Client: A histidine on one of the target's strands sits against both helices of my minibinder. The target is a PLAT domain-containing protein from Flammeovirga.

Target sequence: MMKKSLTLISLLLIGLFSCNNDTDEGPLPTISNYTIEGEAHDHARLSDEGEEPELEMGGEAHIDAELAGEALQTVLLDIHWGEGHTHSRLNANGEDEPKWTEKIEWKFGVGTEVENGLTPEGVFPNNHDFHQHIDVPEGVLEGEYHFVLHLWDQKGNETQQNITVHVHGHEHEDGEHAE

Starting binder: QIPAEQMTREHGEEYYRLYQQSQYKYYAENGPNGISPEAARNYAIFRAFREARREARNQASGRFSPSDLLQ

In silico complex, binder last:
């Protein structure tokens, strides 16, 4: 019995690499320039460079992305609570505000008259400039949320990107950011 | 600036809709690849309004001025 473990490991690594190249014939879909913007008031104070978008309850979020792939099929926006500080219940009344949870799906190729239809029936494009408005609900827990954008092609390949977004309420007139 | 912000929302969204219309027509006539010159122009105008809105927002906030960093 010979202990050629180094040689066997090298052969296994080469084999695994070859299998990976063969299993994914086409490129994965891509999401580029994914941005989220909310309404900004003249007294809104962003972080140093707006690295984390700010959204106001009752306002709008504008979602933009450049989508690419081979025969794009489905876009899903998954909005859910981020792993922020959750030790405190939200309001001073001792009641929990609900966490905002929402999934919104758009489809290519279902017709433009269909709700959330992005393209005419049977059209699955290789490129799409995605722009959507999302209503920010009232009465949800203030804090950080993940806006995970998912993109699938017709082969079932998936890519996703996350933006962490800060959601705040209307009552911020006390100059909290000026301090 | 206030005029830029007032100008961008409705006009920008109008050009995004025009992009959609022209690009949908292109898809139906030519298949899934490419962008019509009309759709490309409309999307570029939408982006220009979007960038103008972003710049007005940054100036109103006062936090994204390079001159503040040079002070």

Consultant: That is His131, and the target surface around it is acidic, with Glu37, Asp64, Glu66 and Asp129. Every structure and effect on binding here comes from a computer model's assessment of the interface, and none is measured. Each step is compared with the parent sequence, meaning the best design so far.

Client: Take Y16S first. Binder Tyr16, in helix 1, lies against target His131 and hydrogen-bonds to the backbone of Asp129 and His131.

Consultant: Predicted affinity falls steeply, and the binder can no longer be placed reliably. Serine keeps a hydroxyl, but it is probably too short to reach the strand and has no ring to lay against it.

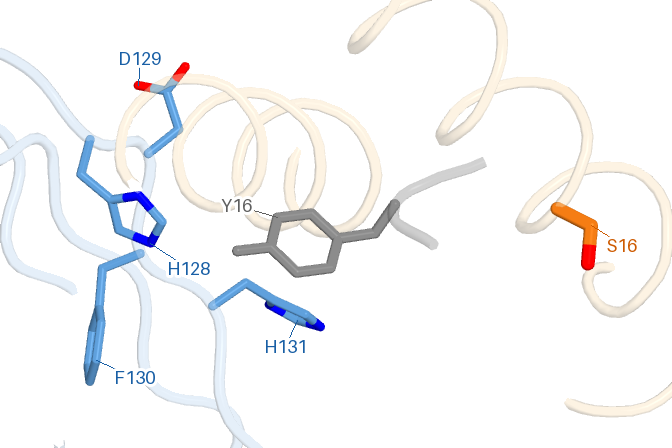
Y16S is overlaid on the parent's pose near target Asp129 and His131, with the old side chain gray, the new one orange and the target's residues blue. Here and below, any dashes link polar atoms that lie close in one sampled model; only those that persist from model to model count as bonds in the text.

Client: What about R50I with R54V? In binder helix 2, both arginines form salt bridges with target Glu37, and Arg50 also pairs with target Asp64.

Consultant: The predicted effect is strongly negative, with no dependable model of the complex. Hydrophobic side chains presumably leave those carboxylates without partners, though this step cannot divide the loss between the two substitutions.

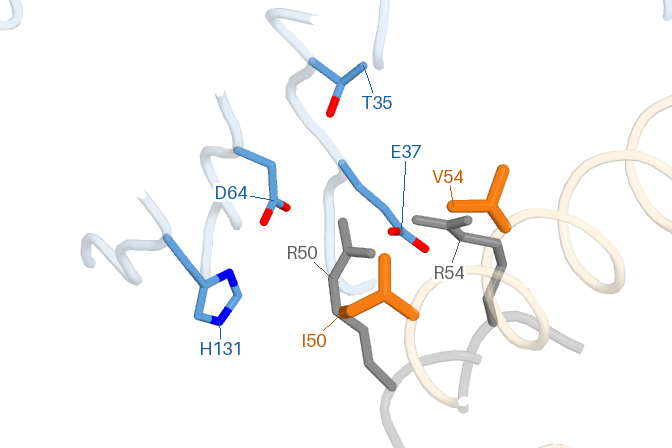
R50I and R54V are shown with target Thr35, Glu37, Asp64 and His131.

Client: And R54M alone, changing just one of the arginines paired with target Glu37?

Consultant: Again predicted affinity falls a long way, and the binder's position becomes uncertain. Methionine is long and flexible but neutral, which suggests that this parent depends on the charge. Losing Arg54 could also account for the previous step.

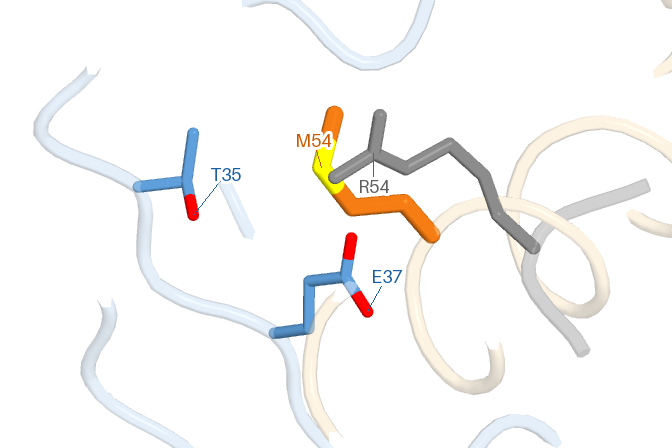
R54M is overlaid on the parent's pose beside target Thr35 and Glu37.

Client: Next is F46Y with R50K, both in helix 2. Binder Phe46 rests on target His131, while Arg50 bridges target Glu37 and Asp64.

Consultant: Predicted affinity rises, and this becomes the parent sequence. Tyr46 touches and hydrogen-bonds to both Asp64 and His131, while Lys50 keeps the Asp64 salt bridge and hydrogen-bonds to target Thr35. Elsewhere, binder Arg9 pairs with target Glu39, Tyr16 settles against target Asp129, and Tyr43 hydrogen-bonds to target Glu66. Adding a hydroxyl while keeping the ring and the positive charge plausibly suits this polar patch, but neither substitution can be credited alone.

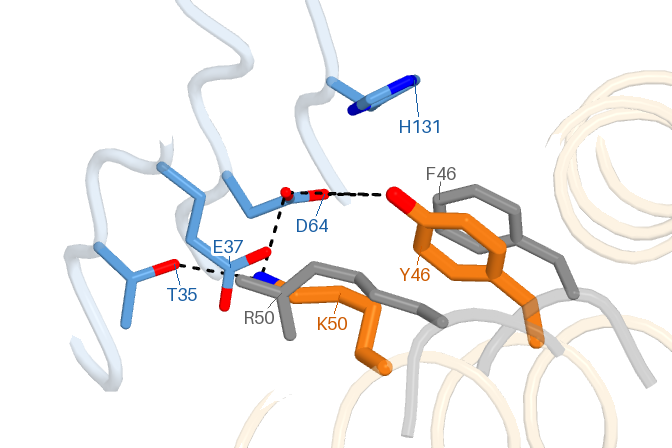
F46Y and R50K appear with target Thr35, Glu37, Asp64 and His131.

Client: How does E13N fare? Binder Glu13, in helix 1, hydrogen-bonds to target His131 and His133.

Consultant: It has a large negative predicted effect, and no trustworthy binding arrangement emerges. Asparagine is shorter and uncharged, so it probably cannot span the two histidines as glutamate does.

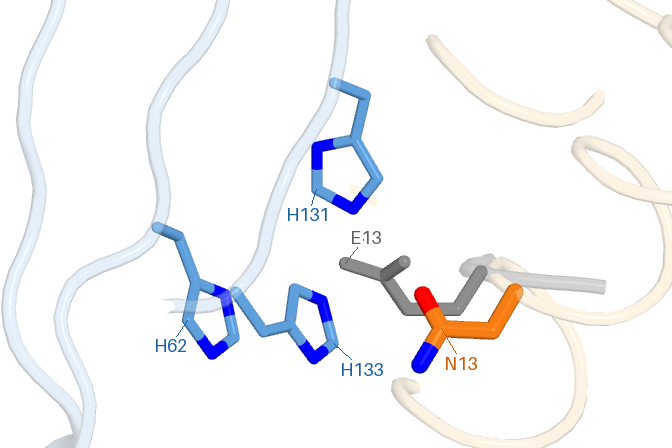
E13N is shown among target His62, His131 and His133.

Client: Consider Y19H with P32N. Binder Tyr19, in helix 1, leans on target Asp129 and hydrogen-bonds to its backbone. Pro32, in a binder loop, only grazes the target stretch from Val123 to Asn126.

Consultant: Predicted affinity falls sharply, leaving no reliable contacts to describe. Histidine may be too short for the backbone bond, or the loop may need proline's rigidity. The pair does not separate these explanations.

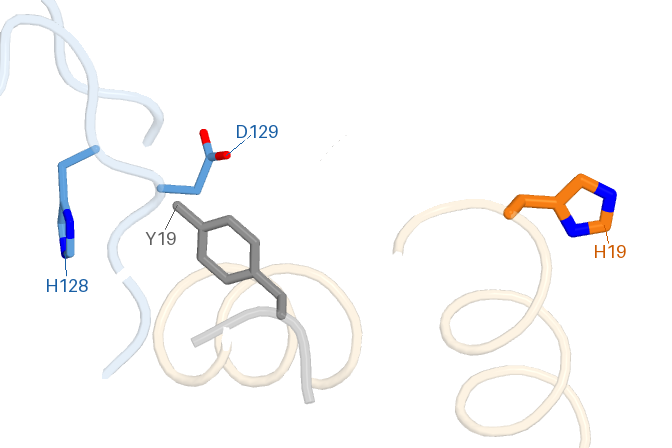
Y19H is overlaid on the parent's pose next to target His128 and Asp129.

Client: What does S65K do? Ser65 is in a binder loop and has no lasting contact with the target.

Consultant: Predicted affinity is essentially unchanged, so the substitution is not carried forward. The lysine finds no steady partner either. Extra positive charge seems to offer little away from the interface.

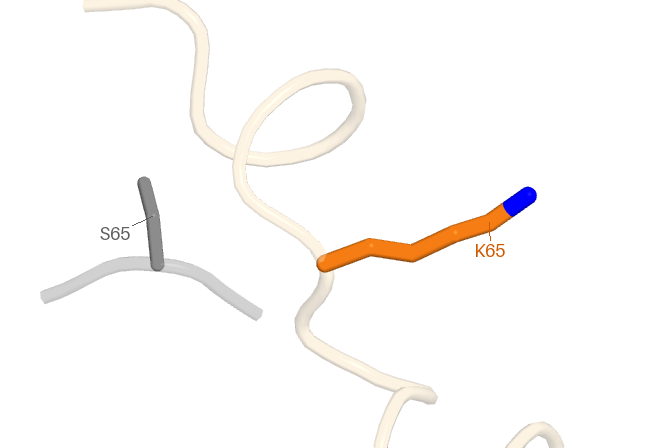
S65K is shown with the parent overlaid on the new pose and no target residue near enough to draw.

Client: Now Y16N. In this parent, binder Tyr16 lies against target Asp129 and His131 and bonds to the backbone of both.

Consultant: The predicted effect is heavily negative, and the binder has no well-defined placement. Like serine, asparagine can form hydrogen bonds, so polarity without tyrosine's reach and ring appears insufficient.

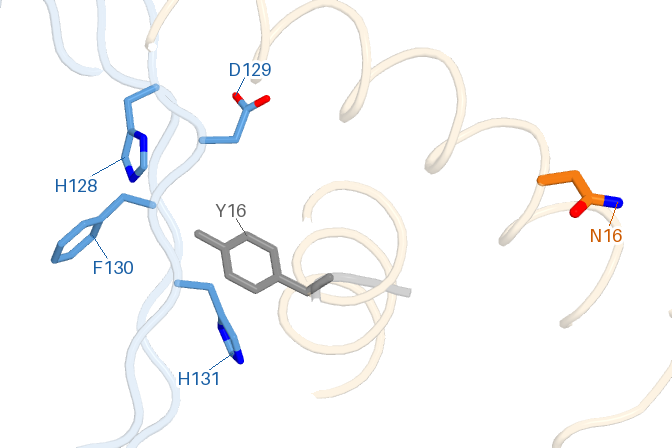
Y16N is overlaid on the parent's pose along target His128 to His131.

Client: And Y46D? Binder Tyr46 touches and hydrogen-bonds to target Asp64 and His131.

Consultant: There is a large fall in predicted affinity, with no convincing complex. Aspartate removes the ring that phenylalanine and tyrosine both offer, and its charge probably repels Asp64.

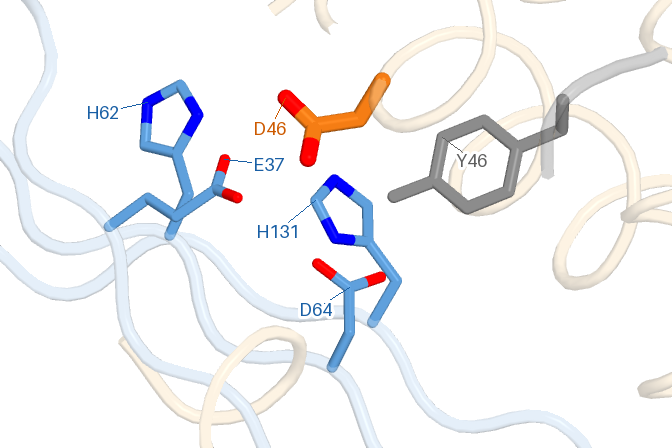
Y46D is overlaid on the parent's pose near target Glu37, His62, Asp64 and His131.

Client: What about Y43R? Binder Tyr43, in helix 2, sits against target Glu66 and Asp129 and hydrogen-bonds to Glu66.

Consultant: The predicted effect is strongly positive, and Y43R joins the parent sequence. Arg43 itself simply rests against Asp129, but binder Arg47, a helical turn away, now contacts Glu66 and forms a salt bridge with Asp129. The gain may come from more positive charge facing these acids, together with room for Arg47 to engage them.

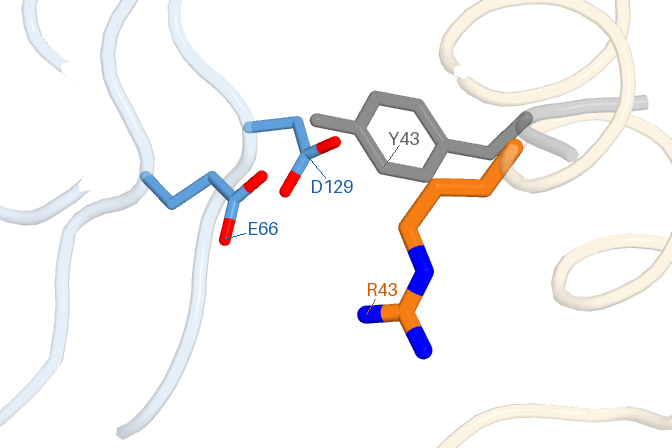
Y43R is shown beside target Glu66 and Asp129.

Client: Then N33G with R43Y. Binder Asn33, in the loop between the helices, hydrogen-bonds to target Asn126, and Arg43 touches target Asp129.

Consultant: Predicted affinity falls far below the parent's, and the binding geometry is unresolved. Undoing Y43R probably explains part of that. However, the earlier parent with Tyr43 has a defined interface and differs from this variant only at position 33. Asn33 therefore seems to matter too, through its hydrogen bond or because glycine loosens the loop.

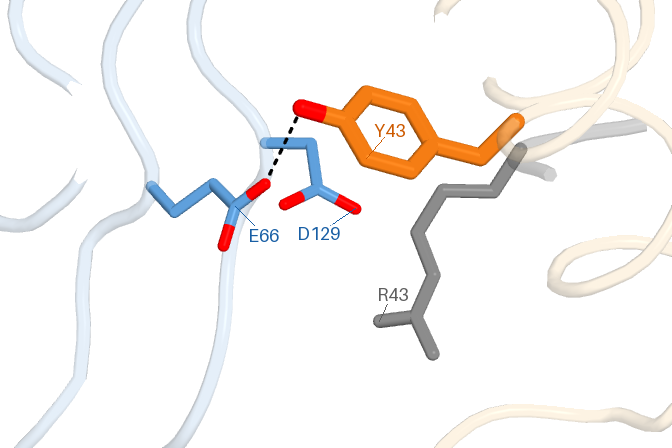
R43Y is shown with target Glu66 and Asp129.

Client: How about Y16W with Y24R? Binder Tyr16 sits on target Asp129 and His131. Further along helix 1, Tyr24 nestles against target Thr112 and Pro120 and hydrogen-bonds to the backbone of Leu118.

Consultant: Together they have a large negative predicted effect, and the binder cannot be positioned with confidence. Tryptophan is bulkier and lacks the hydroxyl, while arginine may fit the uncharged loop residues poorly. Either could be responsible.

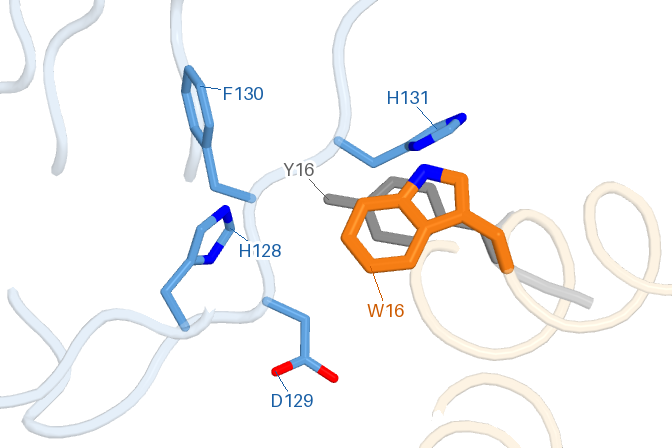
Y16W appears alongside target His128 to His131.

Client: What happens with A4P? Ala4 is in the loop near the binder's amino terminus and makes no consistent target contact.

Consultant: Predicted affinity rises, and the parent sequence takes on A4P. Pro4 has no regular contact either, although binder Arg57 now lies against target Glu37. Proline might stiffen the approach to helix 1, but the contacts do not really explain the gain.

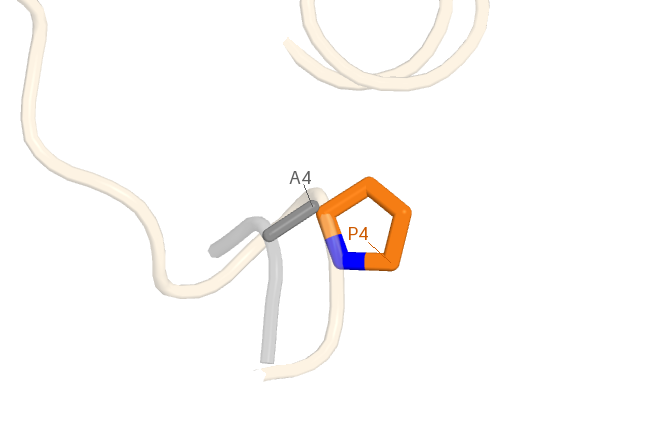
A4P is shown with no target residue close enough to draw.

Client: And Y27L? Binder Tyr27, in helix 1, covers target Val123 and Pro125.

Consultant: The predicted effect is negative, though the modelled complex holds together. Leucine touches the same two residues, so the broad ring may simply cover this hydrophobic patch better.

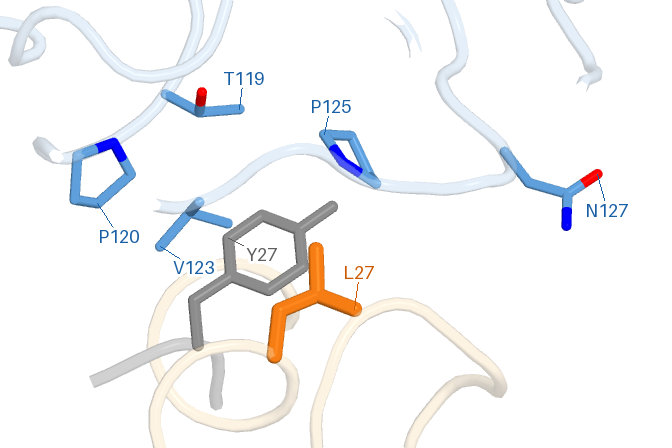
Y27L is shown near target Pro120, Val123, Pro125 and Asn127.

Client: Take R9E with Y46W. Binder Arg9, in helix 1, forms a salt bridge with target Glu37 and hydrogen-bonds to His62 and the backbone of Gly38. Binder Tyr46 hydrogen-bonds to target Asp64 and His131.

Consultant: Predicted affinity stays about level, and the parent sequence is retained. The binder shifts: Glu9 only brushes His62, Trp46 lies on His131 without tyrosine's hydrogen bonds, and binder Glu13 loses its bond to His62. These losses leave the neutral result unexplained. The larger ring or the shift may compensate, but neither substitution appears alone.

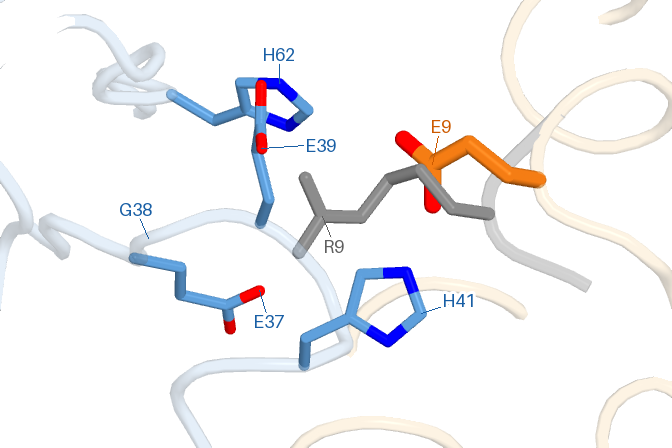
R9E is shown with target Glu37, Gly38, Glu39, His41 and His62.

Client: Which design comes out best overall?

Consultant: The one carrying A4P, Y43R, F46Y and R50K. Its predicted affinity is far above the starting binder's, and its interface is modelled with confidence.

Best sequence: QIPPEQMTREHGEEYYRLYQQSQYKYYAENGPNGISPEAARNRAIYRAFKEARREARNQASGRFSPSDLLQ

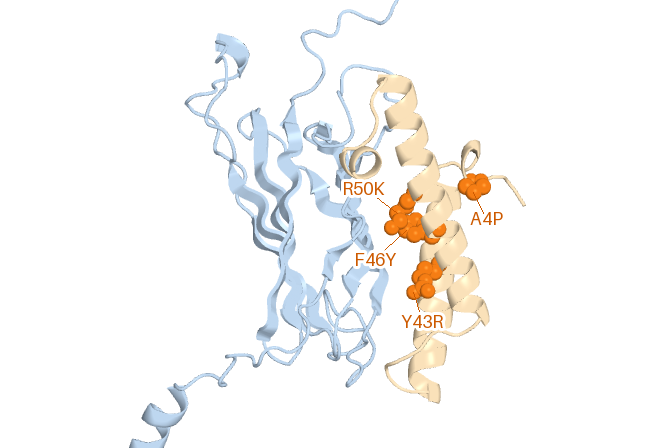
The whole final complex has the target in pale blue and the binder in pale orange, with side chains that differ from the start as orange spheres.

Client: So what does this target want from a binder?

Consultant: At the centre, the predictions favor rings and hydrogen bonds around target His131. That means binder Tyr16 reaching the strand backbone, Glu13 spanning the histidines, and an aromatic residue at position 46, where tyrosine also bonds to target Asp64. Along the target's loop, they favor binder Tyr27 over leucine and Asn33 over glycine. Binder Tyr19 and Tyr24 look worth keeping, though that evidence comes from paired substitutions.

Facing the target's acids, they favor positive side chains on helix 2, with Arg43, Arg47 and Lys50 in the best design. Binder Arg54 appears important in the starting design, although Arg9, Arg53 and Arg57 are the ones paired with target Glu37 in the final model. Away from the interface, proline is preferred at binder position 4 for unclear reasons.

The predictions argue against short polar residues at binder positions 13 and 16, aspartate at 46, and swapping helix 2's salt-bridging arginines for hydrophobic residues.